# Mutating a nanobody against a Streptomyces LuxR family regulator

The target was a putative LuxR family transcriptional regulator from Streptomyces.

Target sequence: MGALTDTEHIVAGHVASGHSNPEIAARMYISRRTVGSHVSNILQKLGMTSRVELAAEVIRRRGLDEPPPPD

Starting nanobody, numbered sequentially along the chain: EVQLVESGGGLVQPGRSLTLSCAASGFTFVWKDVGWYRQAPGKQRELVAAIILVDLNYADSVKGRFTISRDNAKNSIYLQMNSLRPEDTALYYCAKWYFNTDGRYDESTVQYWGQGTQVTVSS

Computed backbone of the complex, before any changes:
């Protein structure tokens, strides 16, 4: 699978934040249809079938190679 | 080894613009919580701007004038500073926070600091 584009990384981050396609569209100043295309392309590139899987992957990658924060 | 390297600081006249850059090595900025702090002489270091996953946050004193952005291809973040004022004079630091599920984003939860780049706004 190909690497995510910069725009796709941003869209994936919004999905992980729990934003709906209309919310993502508003925040990124693009159409809902365009957001839907980005989500579909991201899922295909990562071999995933759902937004839940995508959100989990973003969260996993946020925590890679990090010790727990200091108390 | 992780490094954050700031650049783009300098001496500018009030009203002018500067763009600060911070390049990361040893980790990627993608989806990380990252931002800019500044410390003026004799003052406490303060948060200027942050990207928390995808959400942008700004100190009140810079809203409308400064813009933070991330370029994943260059593994860099930027601070575009417009309409600079003498009170913006400070040493500007790039910062990356620990992944923090408690929502706490203060200096105690910064994982990596840059060395800083000086911005001086003076006639």
């Amino acid at each position: 699978m190909g690497a995510l584009t910069d725009t796709e990384h941003i869209v994936a981050g919004h999905v992980a934040s729990g934003h709906s396609n209309p919310e993502i569209a508003a925040r990124m100043y693009i159409s809902r249809r365009t957001v839907g295309s980005h989500v579909s392309n991201i899922l295909q590139k990562l071999g995933m079938t759902s937004r839940v899987e995508l959100a989990a992957e973003v969260i996993r990658r946020r925590g890679l190679d990090e010790p727990p924060p200091p108390d | 080894e992780v490094q954050l390297v700031e650049s783009g600081g300098g001496l500018v006249q009030p009203g002018r613009s500067l763009t600060l850059s911070c390049a990361a090595s040893g980790f990627t900025f993608v989806w990380k919580d990252v931002g800019w702090y500044r410390q003026a002489p004799g003052k406490q270091r303060e948060l200027v701007a942050a990207i928390i996953l995808v959400d942008l946050n700004y100190a009140d004193s810079v809203k409308g004038r400064f813009t933070i952005s991330r370029d994943n291809a260059k593994n860099s973040i930027y601070l575009q500073m417009n309409s600079l004022r003498p009170e913006d004079t400070a040493l500007y630091y790039c910062a990356k926070w620990y992944f923090n599920t408690d929502g706490r984003y203060d200096e105690s939860t910064v994982q990596y600091w840059g060395q800083g780049t000086q911005v001086t706004v003076s006639s």

Every structure and binding outcome here came from prediction, and none was measured.

1. Against the starting nanobody, Leu53→Ser/Val54→Ser/Tyr98→Trp was computed to be strongly negative for binding. In the binder's CDR2 loop, Leu53 had rested on target Gly13, Ala16, Ser17 and Arg62, and Val54 on Gly13 and His14. In CDR3, Tyr98 had lain against target Pro69 and Pro70. The variant could not be placed reliably, perhaps because serines offered too little nonpolar surface, though the tryptophan may also have contributed.

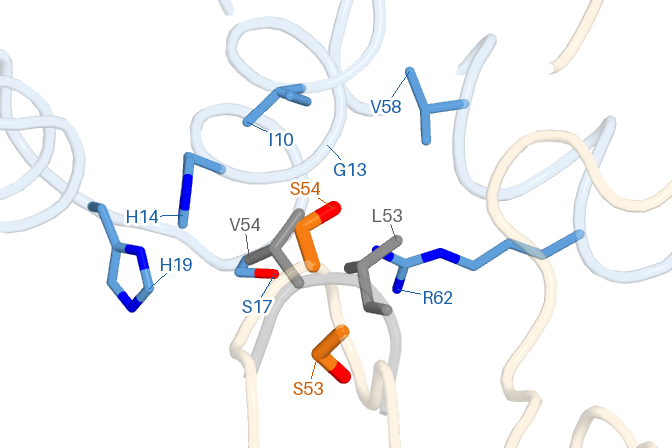
Leu53→Ser and Val54→Ser, with old side chains in gray and new ones in orange, near target Gly13, His14, Ser17 and Arg62 in blue. Only one of the repeated predictions is pictured each time, with dashes for its possible hydrogen bonds; the text goes by what most predictions agree on, which may be fewer bonds.

2. The predicted effect of Asp33→Glu/Asp55→Asn/Tyr98→Phe was highly unfavorable. Binder Asp33, in CDR1, had formed a salt bridge with target Arg62, and Asp55 another with target Arg27. The mutations lengthened one acid, neutralized the other and removed the hydroxyl of Tyr98. No dependable bound arrangement emerged, and the starting nanobody remained the working design.

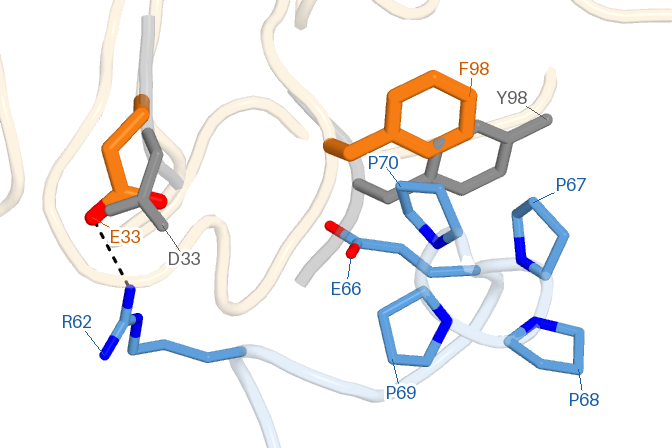
Tyr98→Phe and Asp33→Glu, with target Arg62, Glu66 and Pro67 through Pro70.

3. The Phe99→Val variant was predicted to bind far better. Binder Phe99 had touched target Ile59, Arg62 and Gly63, whereas valine met Arg62 and Glu66. Binder Lys32 gained a salt bridge to target Glu66 and Asp55 a hydrogen bond to target His19, although Leu53 left target Gly13 and Arg62. The smaller side chain plausibly let the loops settle into better polar pairings. This became the working design.

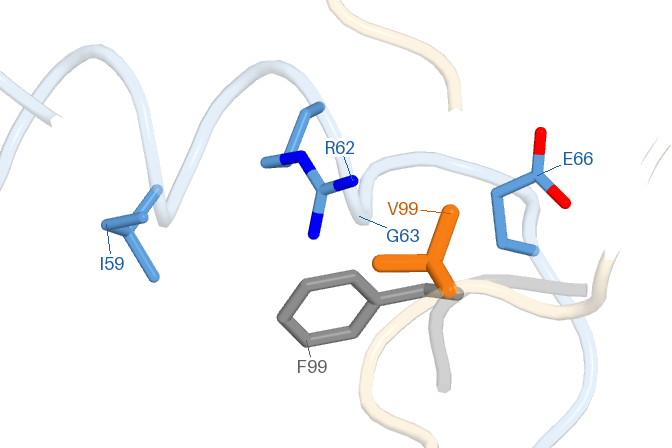
Phe99→Val, with target Ile59, Arg62, Gly63 and Glu66.

4. Asp55→Ser weakened predicted binding. The binder's aspartate had hydrogen-bonded to target His19 and paired with Arg27, while serine held no lasting contact. It probably lacked both the reach and the charge for that site.

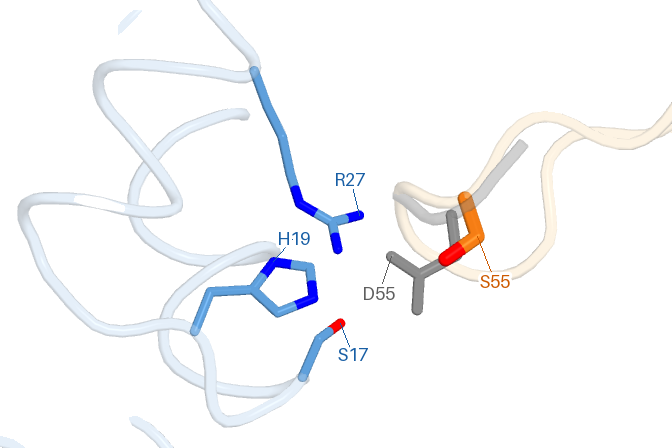
Asp55→Ser, with target Ser17, His19 and Arg27.

5. Compared with the working design, Trp97→Phe/Thr101→Ser/Tyr105→Phe came out far worse in prediction. Of these CDR3 residues, only Thr101 had even grazed the target, at Pro69, and no replacement made steady contact. Yet binder Lys32 lost target Glu66, and Asp55 lost its hydrogen bond to target His19. That suggested an indirect effect, perhaps through loop shape.

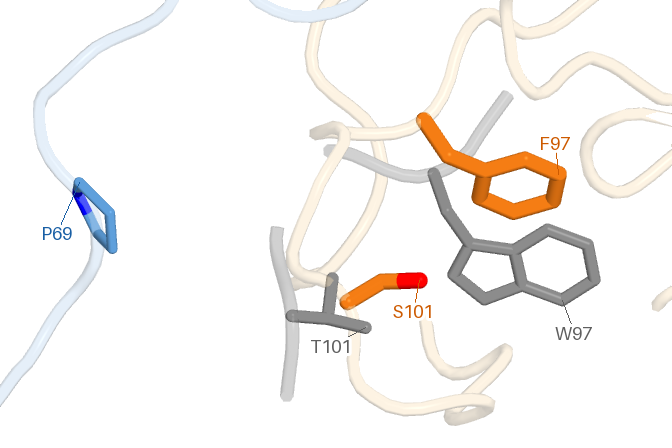
Thr101→Ser and Trp97→Phe, with target Pro69.

6. Lys32→Gln was computed to be strongly negative for binding. The binder's lysine had lain along target Arg62 and formed a salt bridge with Glu66, but glutamine only hydrogen-bonded to the Arg62 backbone. Binder Tyr98 also slipped off target Pro67 and Pro68, while Leu53 regained target Gly13 and Arg62. A neutral hydrogen bond apparently could not replace the charge pair.

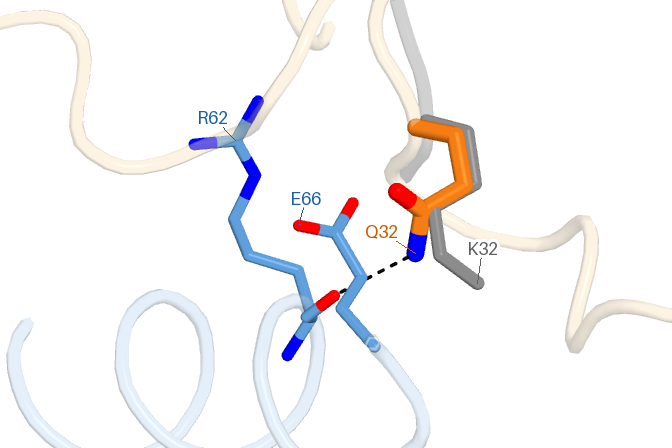
Lys32→Gln, with target Arg62 and Glu66.

7. Lys32→Gln/Val99→Gly/Arg104→Glu had a highly unfavorable predicted effect. Gln32 again gave up the salt bridge, and Gly99 traded side-chain packing for backbone hydrogen bonds to target Arg62 and Glu66. Glu104 lost the arginine's hydrogen bond to the backbone of target Pro70, and binder Tyr98 again left target Pro67 and Pro68. Since Lys32→Gln was costly alone, the share of the other mutations stayed unclear.

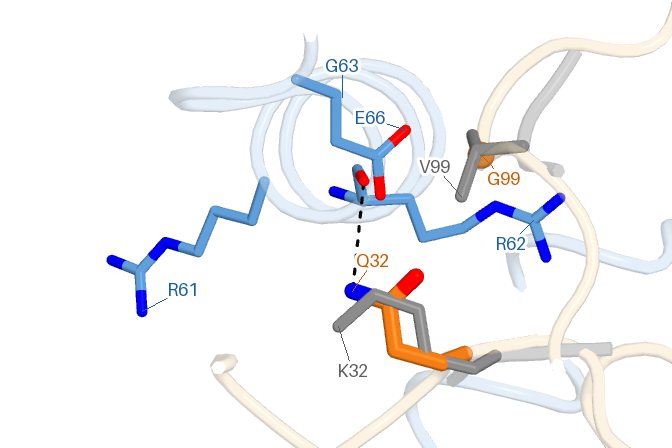
Val99→Gly and Lys32→Gln, with target Arg61, Arg62, Gly63 and Glu66.

8. The Asp33→Tyr/Leu53→Val/Lys96→Asn variant was expected to bind far worse. It removed the binder charges that had paired with target Arg62 and Glu66, and shortened the leucine that had touched target Ala16 and Ser17. Lost salt bridges were a plausible cause, but there was no trustworthy model of the complex to inspect.

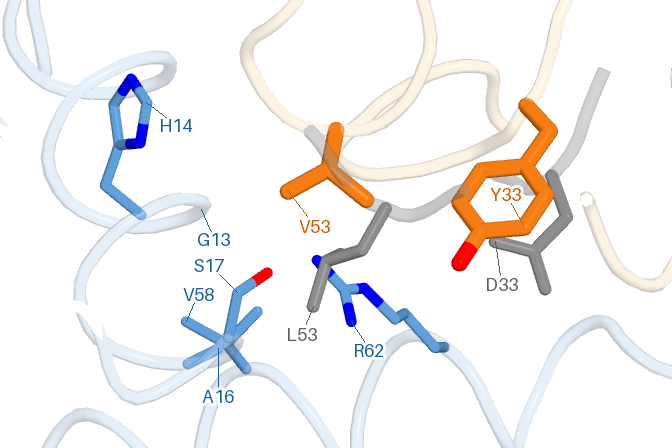
Leu53→Val and Asp33→Tyr, with target Gly13, Ala16, Ser17 and Arg62.

9. Asp102→Asn had essentially no effect on predicted binding. Neither side chain at this CDR3 position engaged the target consistently, so its charge seemed to matter little. The working design kept Asp102.

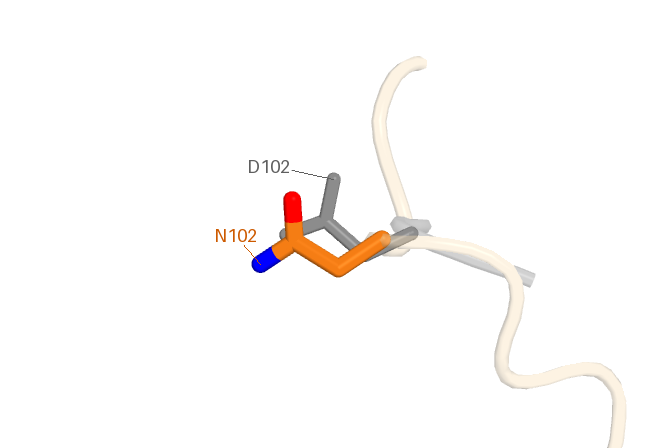
Asp102→Asn, with no target residue near enough to be drawn.

10. Relative to the working design, Lys96→Asp/Val99→Tyr/Asn100→Asp was predicted to be far worse. Binder Lys96 had paired with target Glu66, Val99 had sat against target Arg62 and Glu66, and Asn100 had only brushed the target. The variant found no convincing placement. Added acids may have repelled Glu66, and tyrosine restored bulk where valine had outperformed phenylalanine.

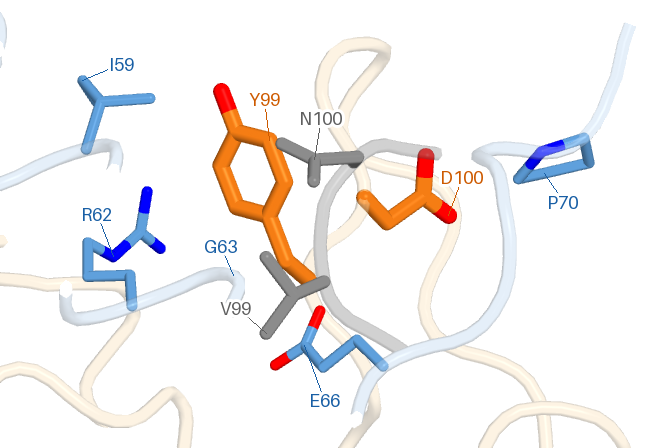
Val99→Tyr and Asn100→Asp, with target Ile59, Arg62, Glu66 and Pro70.

11. Leu53→Ile/Leu56→Pro/Thr101→Ser was computed to be positive for binding. Where Leu53 had touched target Ala16 and Ser17, isoleucine fitted against Gly13 and Arg62. Binder Asp55 added packing against target His19, while Gln111 left target Pro67. Position 56 still made no steady contact, and Ser101 grazed target Pro69 as threonine had. Isoleucine's shape or a stiffer CDR2 may have helped, but neither was tested alone. All three mutations entered the working design.

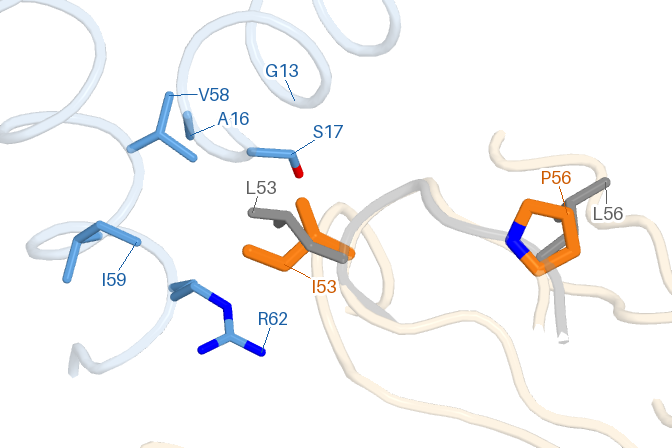
Leu53→Ile and Leu56→Pro, with target Gly13, Ala16, Ser17 and Arg62.

12. Val54→His greatly weakened predicted binding. The binder's valine had covered target Gly13 and His14, whereas histidine touched Ile10 and Gly13. Glycine lets a partner come close to a helix, and a compact nonpolar group probably suited that spot better than a larger polar ring.

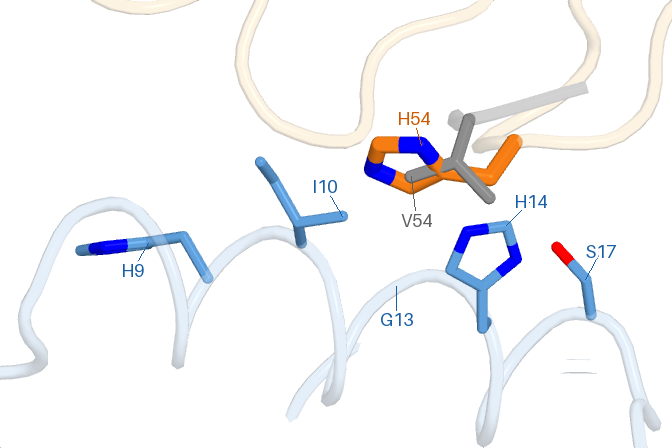
Val54→His, with target Ile10, Gly13 and His14.

13. The Lys96→Leu/Tyr98→Phe/Ser101→Leu variant was modelled as binding far worse. Leu96 could not keep the salt bridge to target Glu66, and Leu101 lost a light touch on target Pro69. Tyr98 had spanned target Pro67 through Pro70, but Phe98 met Glu66 and Pro67. The nanobody shifted, and its Lys32 also lost Glu66, so the damage appeared to spread beyond the mutated sites.

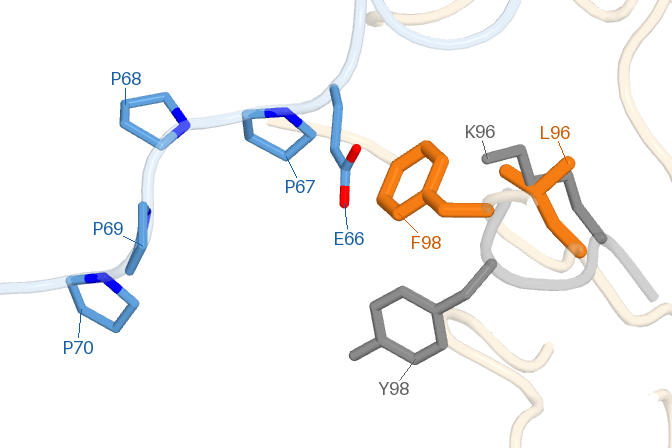
Tyr98→Phe and Lys96→Leu, with target Glu66 and Pro67 through Pro70.

14. The computed effect of Ile53→Asn/Asn100→Tyr/Ser101→Ile was highly unfavorable. Asn53 hydrogen-bonded to target Ser17 and the Gly13 backbone, but gave up isoleucine's contact with Arg62. Tyr100 only skimmed the target, and Ile101 made no lasting contact. Binder Asp55 lost target His19, and Tyr98 lost target Pro67. The new hydrogen bonds seemingly did not repay these losses.

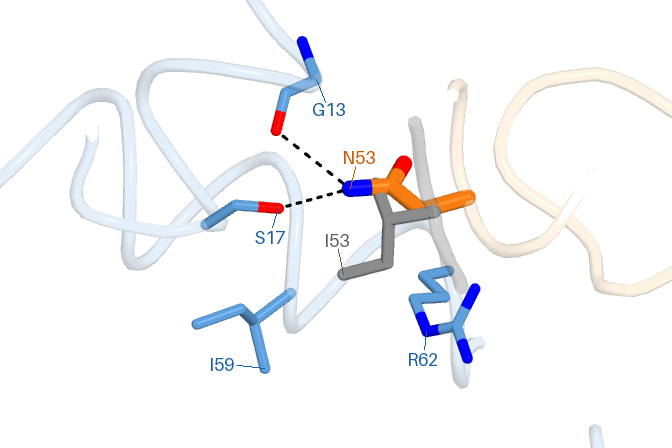
Ile53→Asn, with target Gly13, Ser17, Ile59 and Arg62.

15. Beside the working design, Lys32→Gln/Trp97→Arg/Val99→Gly was predicted to be worse. Lys32's salt bridge and Val99's packing again gave way to backbone-mediated hydrogen bonds with target Arg62 and Glu66. Arg97 just reached target Glu66, which tryptophan had not, and may have partly replaced the missing charge, though no variant isolated it.

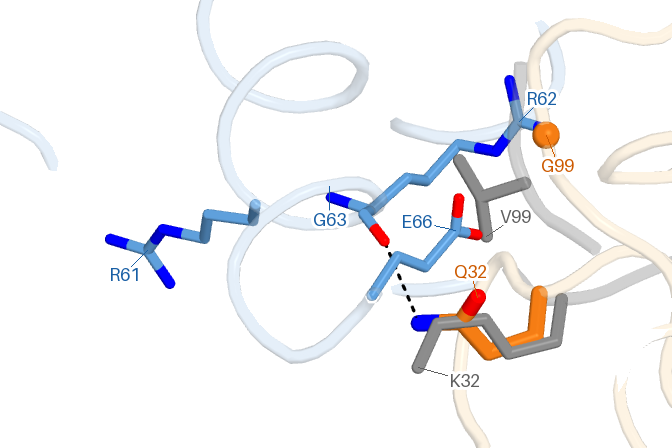
Val99→Gly and Lys32→Gln, with target Arg61, Arg62, Gly63 and Glu66.

16. Trp31→Glu/Tyr98→Asp/Asn100→Asp was computed to be strongly negative for binding. Binder Trp31 had nestled among target His9, Ala12, Val58 and Arg61, hydrogen-bonding to the His9 backbone, while Tyr98 had covered the target's prolines. The variant had no reliable docked position. Acids were probably poor substitutes for those broad rings, and the added negative charge may also have repelled target Glu66.

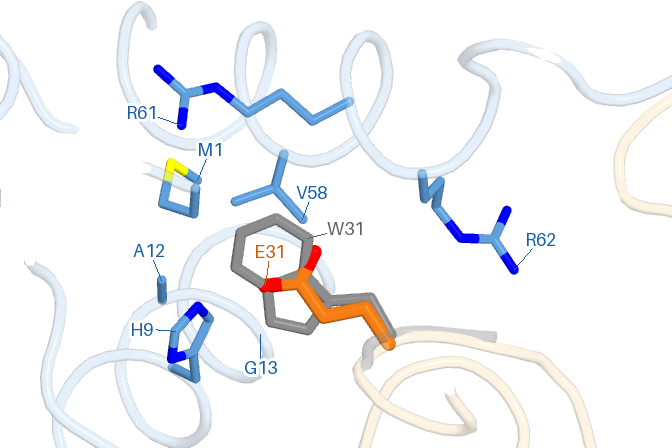
Trp31→Glu, with the variant laid onto the earlier design's pose, near target His9, Ala12, Val58 and Arg61.

The best design overall was variant 11, which carried Leu53→Ile/Leu56→Pro/Phe99→Val/Thr101→Ser. It was predicted to bind far better than the starting nanobody, with a confidently modelled interface.

Final sequence: EVQLVESGGGLVQPGRSLTLSCAASGFTFVWKDVGWYRQAPGKQRELVAAIIIVDPNYADSVKGRFTISRDNAKNSIYLQMNSLRPEDTALYYCAKWYVNSDGRYDESTVQYWGQGTQVTVSS

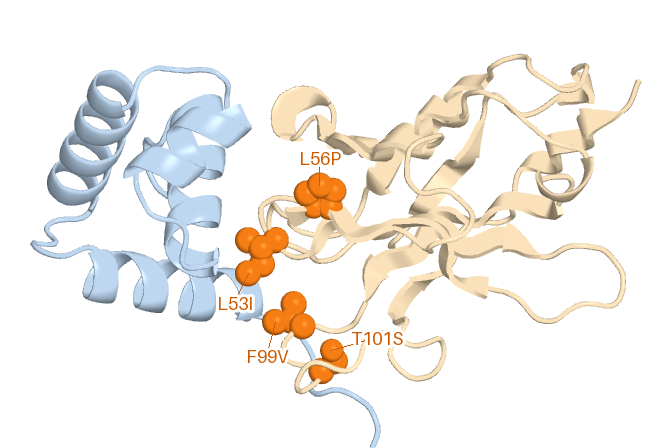
The final complex, with the target in pale blue, the binder in pale orange and side chains that differ from the start as orange spheres.

The predictions favored a binder that matched the charges of target Arg62 and Glu66, with an aspartate at binder position 33 and lysines at 32 and 96. Beside them, position 99 did much better with a compact valine than with phenylalanine. Along the helix bearing target Gly13, they favored the branched nonpolar Ile53 and Val54, with binder Asp55 reaching target His19. Binder Trp31 bridged the target's helices and Tyr98 covered its proline tail.

Single mutations supported the choices at binder positions 32, 54, 55 and 99, while the rest depended on contacts and combined changes. The predictions argued against removing the paired charges, putting bulky rings at 54 or 99, making 53 polar, or replacing the aromatics at 31 and 98. They also favored caution within CDR3, where even conservative mutations with little direct contact were costly in combination.